Q: The target is a thioesterase superfamily protein from Enterobacterales: MRDASWRAEIERVVSFHDCDPMGVVWDGNYFRYFEVAREALLRSINYSYAEMSASGYVWPVVDTRVKYRLPLRCEEAIRVEASISEYENRLRIDYVIRNAAGQVTTKAHTLQVAFSASTQQMCFVSPDILLQRLGVSSLFVCSACC

The starting antibody Fv is: VH: QVQLQESGPGLVKPSETLSLTCTVSGFSISSSDLHWVRQAPGKGLEWLGVISGSGSANYNTPFTSRLTISVDTSKNQFSLKLSSVTAADTAVYYCAREEGDVLLHWGQGTLVTVSS VL: EIVLTQSPDFQSVTPKEKVTITCRASQSVKDYLHWYQQKPDQSPKLLIKHATELASGIPSRFSGSGSGTDFTLTINSLEAEDAATYYCQQDDSLPFTFGQGTKLEIK

Folding the sequences together gives this model.
Amino acid sequence: MRDASWRAEIERVVSFHDCDPMGVVWDGNYFRYFEVAREALLRSINYSYAEMSASGYVWPVVDTRVKYRLPLRCEEAIRVEASISEYENRLRIDYVIRNAAGQVTTKAHTLQVAFSASTQQMCFVSPDILLQRLGVSSLFVCSACC
Amino acid sequence: QVQLQESGPGLVKPSETLSLTCTVSGFSISSSDLHWVRQAPGKGLEWLGVISGSGSANYNTPFTSRLTISVDTSKNQFSLKLSSVTAADTAVYYCAREEGDVLLHWGQGTLVTVSS
Amino acid sequence: EIVLTQSPDFQSVTPKEKVTITCRASQSVKDYLHWYQQKPDQSPKLLIKHATELASGIPSRFSGSGSGTDFTLTINSLEAEDAATYYCQQDDSLPFTFGQGTKLEIK
């Protein structure tokens, strides 16, 4: 289930330092764009990385997929949208980058799984705190989930 | 439920413009990537192009001079115009929608024959 | 443009046997390779996404493997309803491209 409010968008101009000698964004720098958009999204639901840590969890990224359908060019204005598409067993965030022409250039997602600081275990059911911050109803508390 | 339905004339004369419409329901057209794919009789699938919900399109290279894809959000439609058609453009034309970054939802297809 | 070459073009197969179809890409597409089934007079149907992920509602006798340039679709214990043409498709980059297709018939 997806809620339209579980999204954020950032705008930026591709800097010279993001680009390779051919004037296109180097693959590694895309993750910086995703991170900024993800941070904006998490702040918008009041569950930033600092709040995640304060709740007793770290949320390592365990998988990332990126489709580089069109290149991004130096000095191009871009929009990076992040949205939550899964939350029950893992936190999946989808990313879409659009160039100045409005064309989708990049589609990606990250998967994060909660790791409980107190039990030192990965949580295969997301902690209730995530559901609370998303504003979804928690029907029960799973003591075995973390 | 997601549905896509192609419509348009089944016969087009050579040198004229092939015009098709895909009518959609069950999803927001403005947030979707929508594709046209065709298949000549007895042949494989050929990707024609994509339009984003913002109205920006990308076309397969052989079609860049002849193909226009557009969207009309008020009618829940997106469309294809292919100009200067020849017999080589005879095909079944499919509209398709990306979901989960794959072409998951397809229309039933419509045959367009280019003949005098 | 990324060319996808399937093998074989055609295969006649006995029910209950294992079928293997290959797809070779002209350059790496990572795991952005998908498999479709198309029955006569029907639209394509997604079977496998991202090389190995079974699509919703697809029987478990279908499986996919591979990454990079070499991909395989496997049908374990072929059923009569599996007579169809199978296509691989990449979406790593535009333009999207399809393999030429593999037609399976039942003996």

Where is the site?

A: It spans target strand residues R65 to Y68, R98 and K107, and loop residues R69, L70 and A101 to V104. Antibody residues are marked HC (heavy chain) or LC (light chain) and numbered sequentially along each. All structures and outcomes here are computed, not measured.

Q: Does LC Y32Q, in CDR-L1, bind less or more avidly than the start?

A: More avidly, by prediction, so it becomes the running best. The start has no reliable placement, whereas glutamine hydrogen-bonds to target K67 and the V66 backbone. A slimmer polar side chain probably suits this strand.

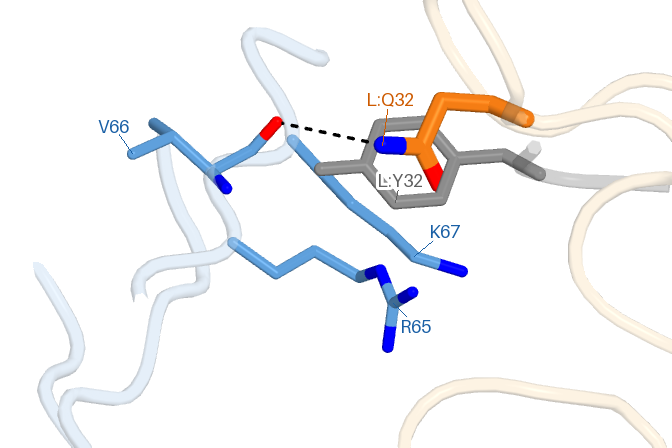
LC Y32Q, with the old side chain gray, the new one orange, and target R65, V66 and K67 blue. These views use one predicted model apiece and draw its polar contacts as dashes; some don't hold up in repeat predictions, and the text doesn't count them.

Q: Should I expect HC A57I, in CDR-H2, to leave binding intact or change it?

A: Expect a change for the worse. Either residue only grazes target Q103, but contacts elsewhere disappear: HC S56 with target G102, and HC D101 with target R69 and K107. The bulk may shift the heavy chain.

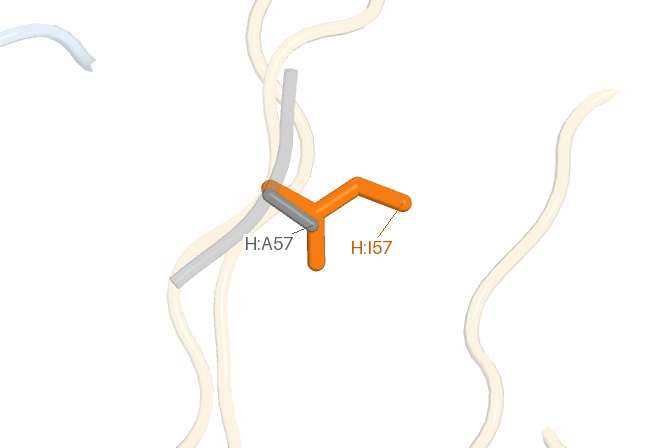
HC A57I, with no target residue close enough to draw.

Q: How does LC F96Y, in CDR-L3, change binding?

A: It erodes predicted binding. Phenylalanine rests against target R69, and with tyrosine the complex becomes uncertain. There may be no room for the hydroxyl.

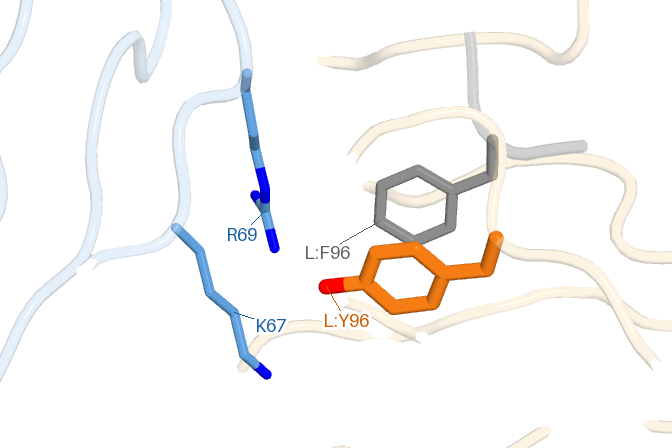
LC F96Y with target K67 and R69.

Q: Does LC E53H, in CDR-L2, bind less or more avidly than the running best?

A: Far less avidly, as modelled. Glutamate forms a salt bridge with target R65, while the variant cannot be placed reliably. Losing the negative charge is the likely cause.

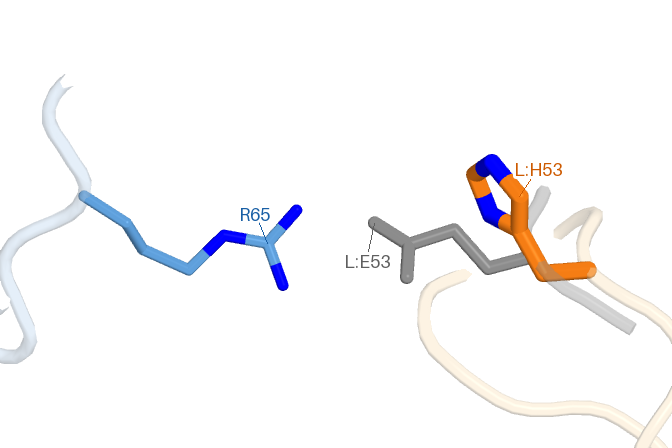
LC E53H with target R65.

Q: Should HC D101G, in CDR-H3, leave binding intact?

A: No, predicted binding is much worse. Aspartate lies against target K67 and K107, and its backbone hydrogen-bonds to K67 and R69. Glycine yields no dependable complex, perhaps because it removes a charge and loosens the loop.

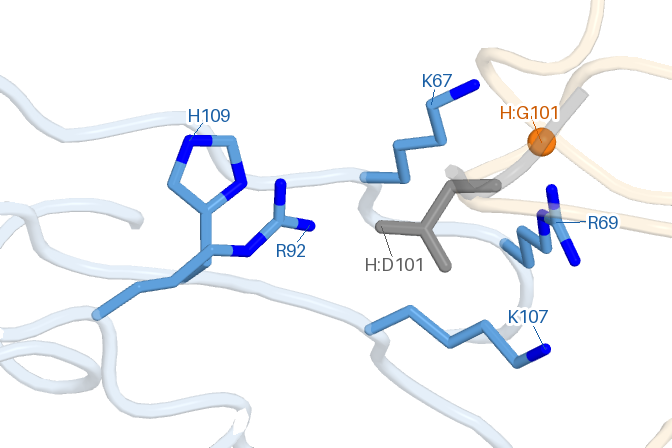
HC D101G laid onto the earlier design's pose, with target K67, R69 and K107.

Q: What does LC S93K, in CDR-L3, do to binding?

A: It greatly boosts predicted binding and is carried forward. Both residues only brush target Y68 and R69. LC D92 gains a hydrogen bond to the target Y68 backbone, while HC D101 loses its backbone bond to target K67 and LC K30 leaves target Y68. These shifts do not explain so large a gain.

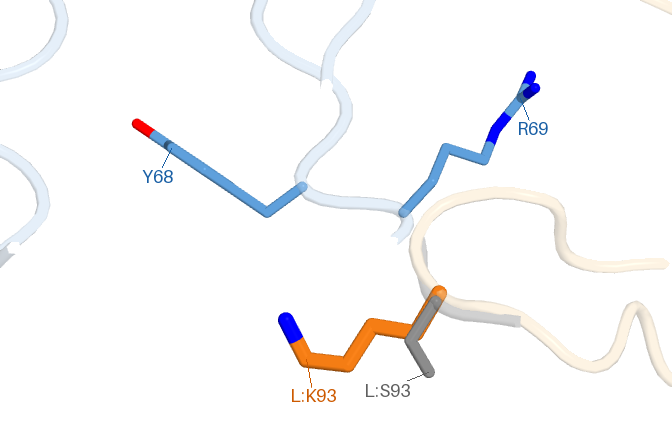
LC S93K with target Y68 and R69.

Q: Does HC E98D, in CDR-H3, bind less or more avidly?

A: Far less avidly, the prediction says. Glutamate forms salt bridges with target R69 and K107, and aspartate leaves the placement unresolved. It keeps the charge but, being one carbon shorter, probably lacks the reach.

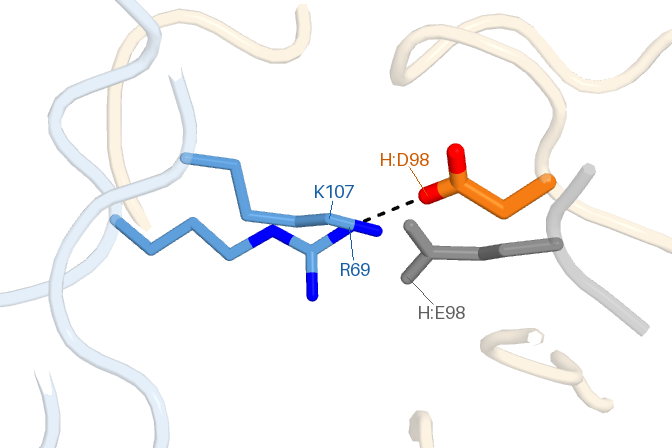
HC E98D with target R69 and K107.

Q: Should I expect LC D92V, in CDR-L3, to change binding?

A: Yes, expect it to worsen. Valine keeps the backbone pairing with target Y68 and R69, but cannot make aspartate's side-chain hydrogen bond to the Y68 backbone. HC D101 regains its bond to target K67, apparently without compensating.

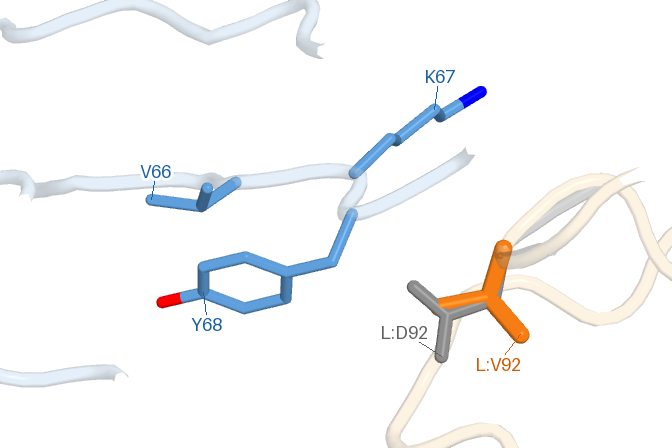
LC D92V with target V66, K67 and Y68.

Q: And how does LC D92S change binding?

A: It boosts modelled binding and is kept. Serine gives up aspartate's hydrogen bonds and hardly meets the target. However, LC K93 now bonds to the target Y68 backbone, and LC H50 and the HC D101 backbone engage target K67, though LC Q32 and LC L94 lose some contacts. A small residue may let its neighbours settle more favorably.

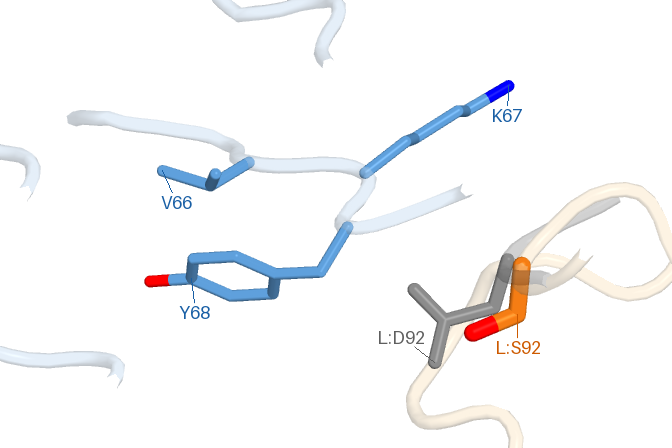
LC D92S with target V66, K67 and Y68.

Q: Does LC D91A, also in CDR-L3, bind less or more avidly?

A: Far less avidly, as computed. Aspartate nestles against target K67 and R69, forming salt bridges with both. Alanine cannot pair with either charge, which likely explains why no clear binding mode remains.

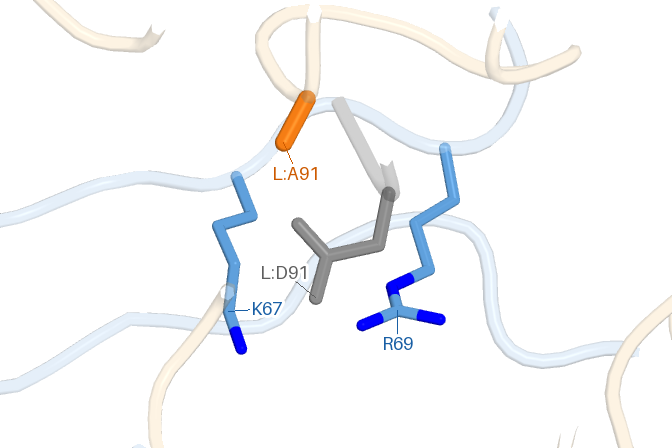
LC D91A with target K67 and R69.

Q: Would LC Q32F leave binding intact?

A: No, it is predicted to weaken it. Phenylalanine leans on target V66 and K67 but loses the hydrogen bond to the V66 backbone, and LC H50 and HC S56 lose packing. Since tyrosine also trails glutamine, the amide seems to fit better than a ring.

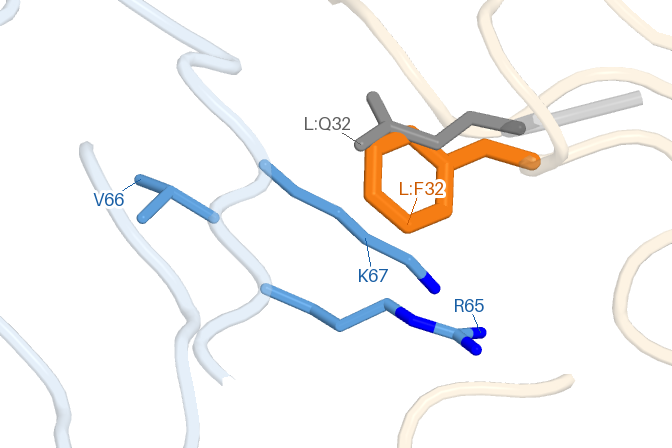
LC Q32F with target R65, V66 and K67.

Q: How does HC S56N/LC S92N, in CDR-H2 and CDR-L3, change binding?

A: It sharply erodes predicted binding. The hydrogen bond from HC 56 moves from the backbone of target A101 to that of G102, and LC N92 restores backbone pairing with target Y68 and R69. Despite other gains, HC A57 loses its bond to target Q103, and LC Q32 its bond to target V66. Neither substitution can be blamed alone.

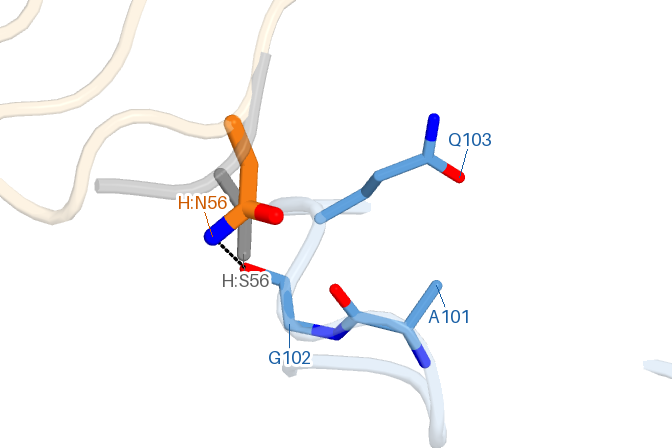
HC S56N with target A101, G102 and Q103.

Q: Does HC N58E, in CDR-H2, bind less or more avidly?

A: Far less avidly in the model, with no trustworthy placement. Asparagine only skims target L70 and Q103, so the contacts do not explain the drop.

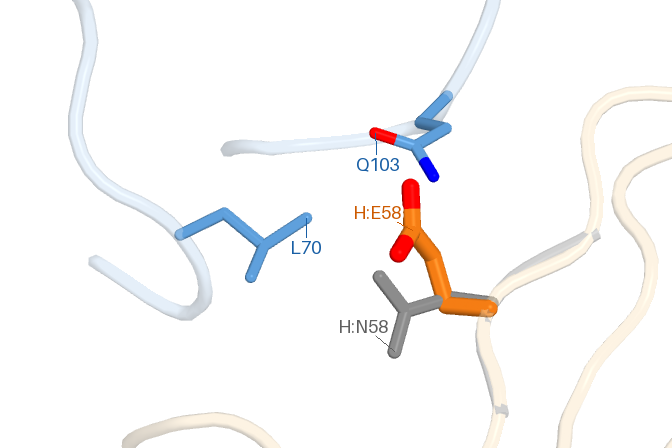
HC N58E laid onto the earlier design's pose, with target L70 and Q103.

Q: Should I expect LC D91W to change binding?

A: Expect a large change for the worse. Aspartate's salt bridges with target K67 and R69 give way to an uncertain complex. Both small alanine and bulky tryptophan fare badly, suggesting that the charge matters.

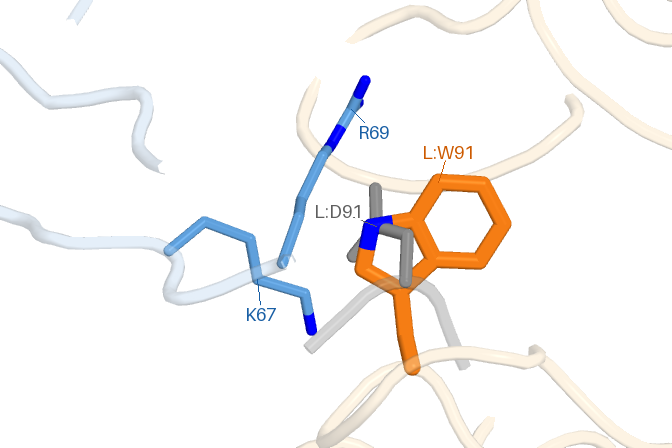
LC D91W with target K67 and R69.

Q: What does LC E53T/K93V do to binding?

A: It severely erodes computed binding and leaves the placement in doubt. The replaced residues supply a salt bridge to target R65 and a hydrogen bond to the target Y68 backbone. LC E53H suggests that losing the acid contributes, but the two effects cannot be separated.

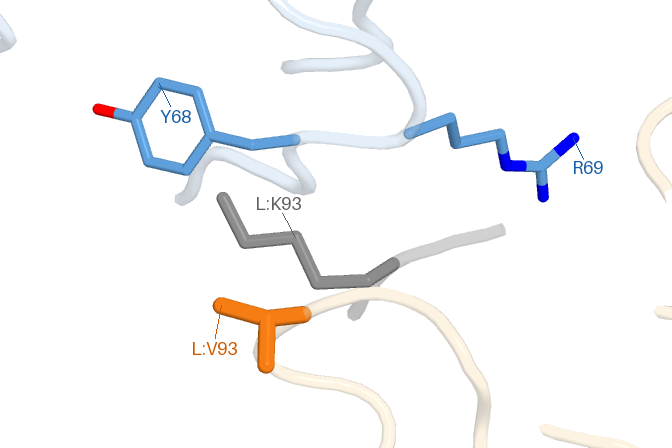
LC K93V with target Y68 and R69.

Q: Does HC S54V/V102L, in CDR-H2 and CDR-H3, bind less or more avidly?

A: More avidly, by prediction, and both are kept. HC V54 trades a hydrogen bond to the target G102 backbone for packing, while HC S52 picks up such a bond. HC L102, like valine, scarcely reaches target K67. The HC G100 backbone gains a bond to target K107, and the HC D101 salt bridge moves from target K107 to K67. The credit belongs to the pair.

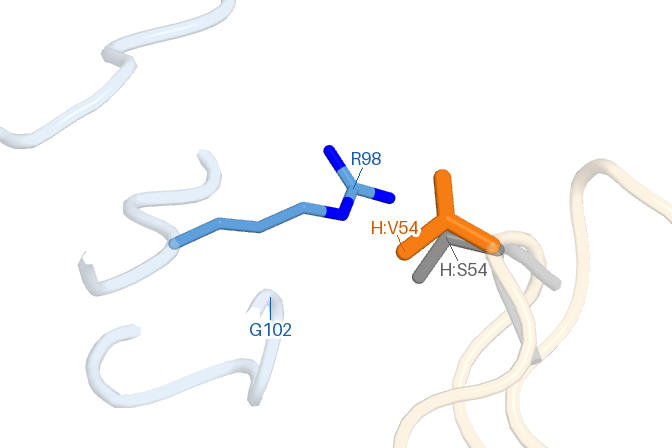
HC S54V with target R98 and G102.

Q: Which design is best overall?

A: The one carrying HC S54V/V102L and LC Y32Q/D92S/S93K, predicted to bind far better than the start, with a confidently modelled interface: VH: QVQLQESGPGLVKPSETLSLTCTVSGFSISSSDLHWVRQAPGKGLEWLGVISGVGSANYNTPFTSRLTISVDTSKNQFSLKLSSVTAADTAVYYCAREEGDLLLHWGQGTLVTVSS VL: EIVLTQSPDFQSVTPKEKVTITCRASQSVKDQLHWYQQKPDQSPKLLIKHATELASGIPSRFSGSGSGTDFTLTINSLEAEDAATYYCQQDSKLPFTFGQGTKLEIK

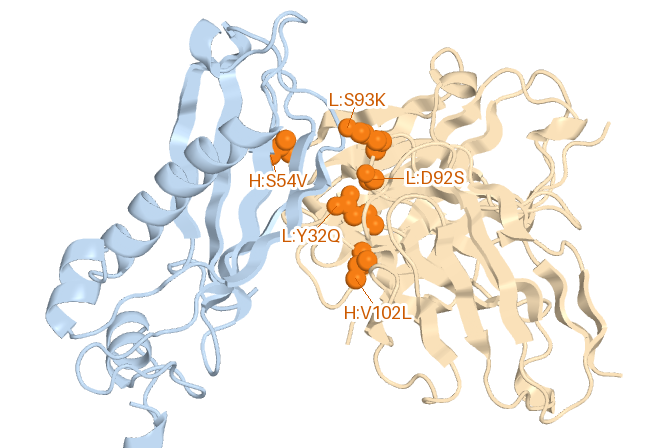
The final complex, with the target pale blue, the binder pale orange and side chains that differ from the start as orange spheres.

Q: What does this target want from a binder?

A: The predictions favor well-placed acids facing its basic residues: LC D31 and LC E53 at target R65, LC D91 at target K67 and R69, HC D101 at target K67, HC D33 at target K107, and the long HC E98 between target R69 and K107.

They also favor hydrogen bonds to the target backbone from LC Q32, LC K93, HC S52 and HC S56. Nonpolar packing comes from LC F96 on target R69, LC L94 on target L70 and HC V54 on target G102, while small residues suit LC 92 and HC 57.

They disfavor removing or shortening the acids tested, rings at LC 32 and a hydroxyl on LC F96. Extra negative charge does not help everywhere, as HC N58E shows.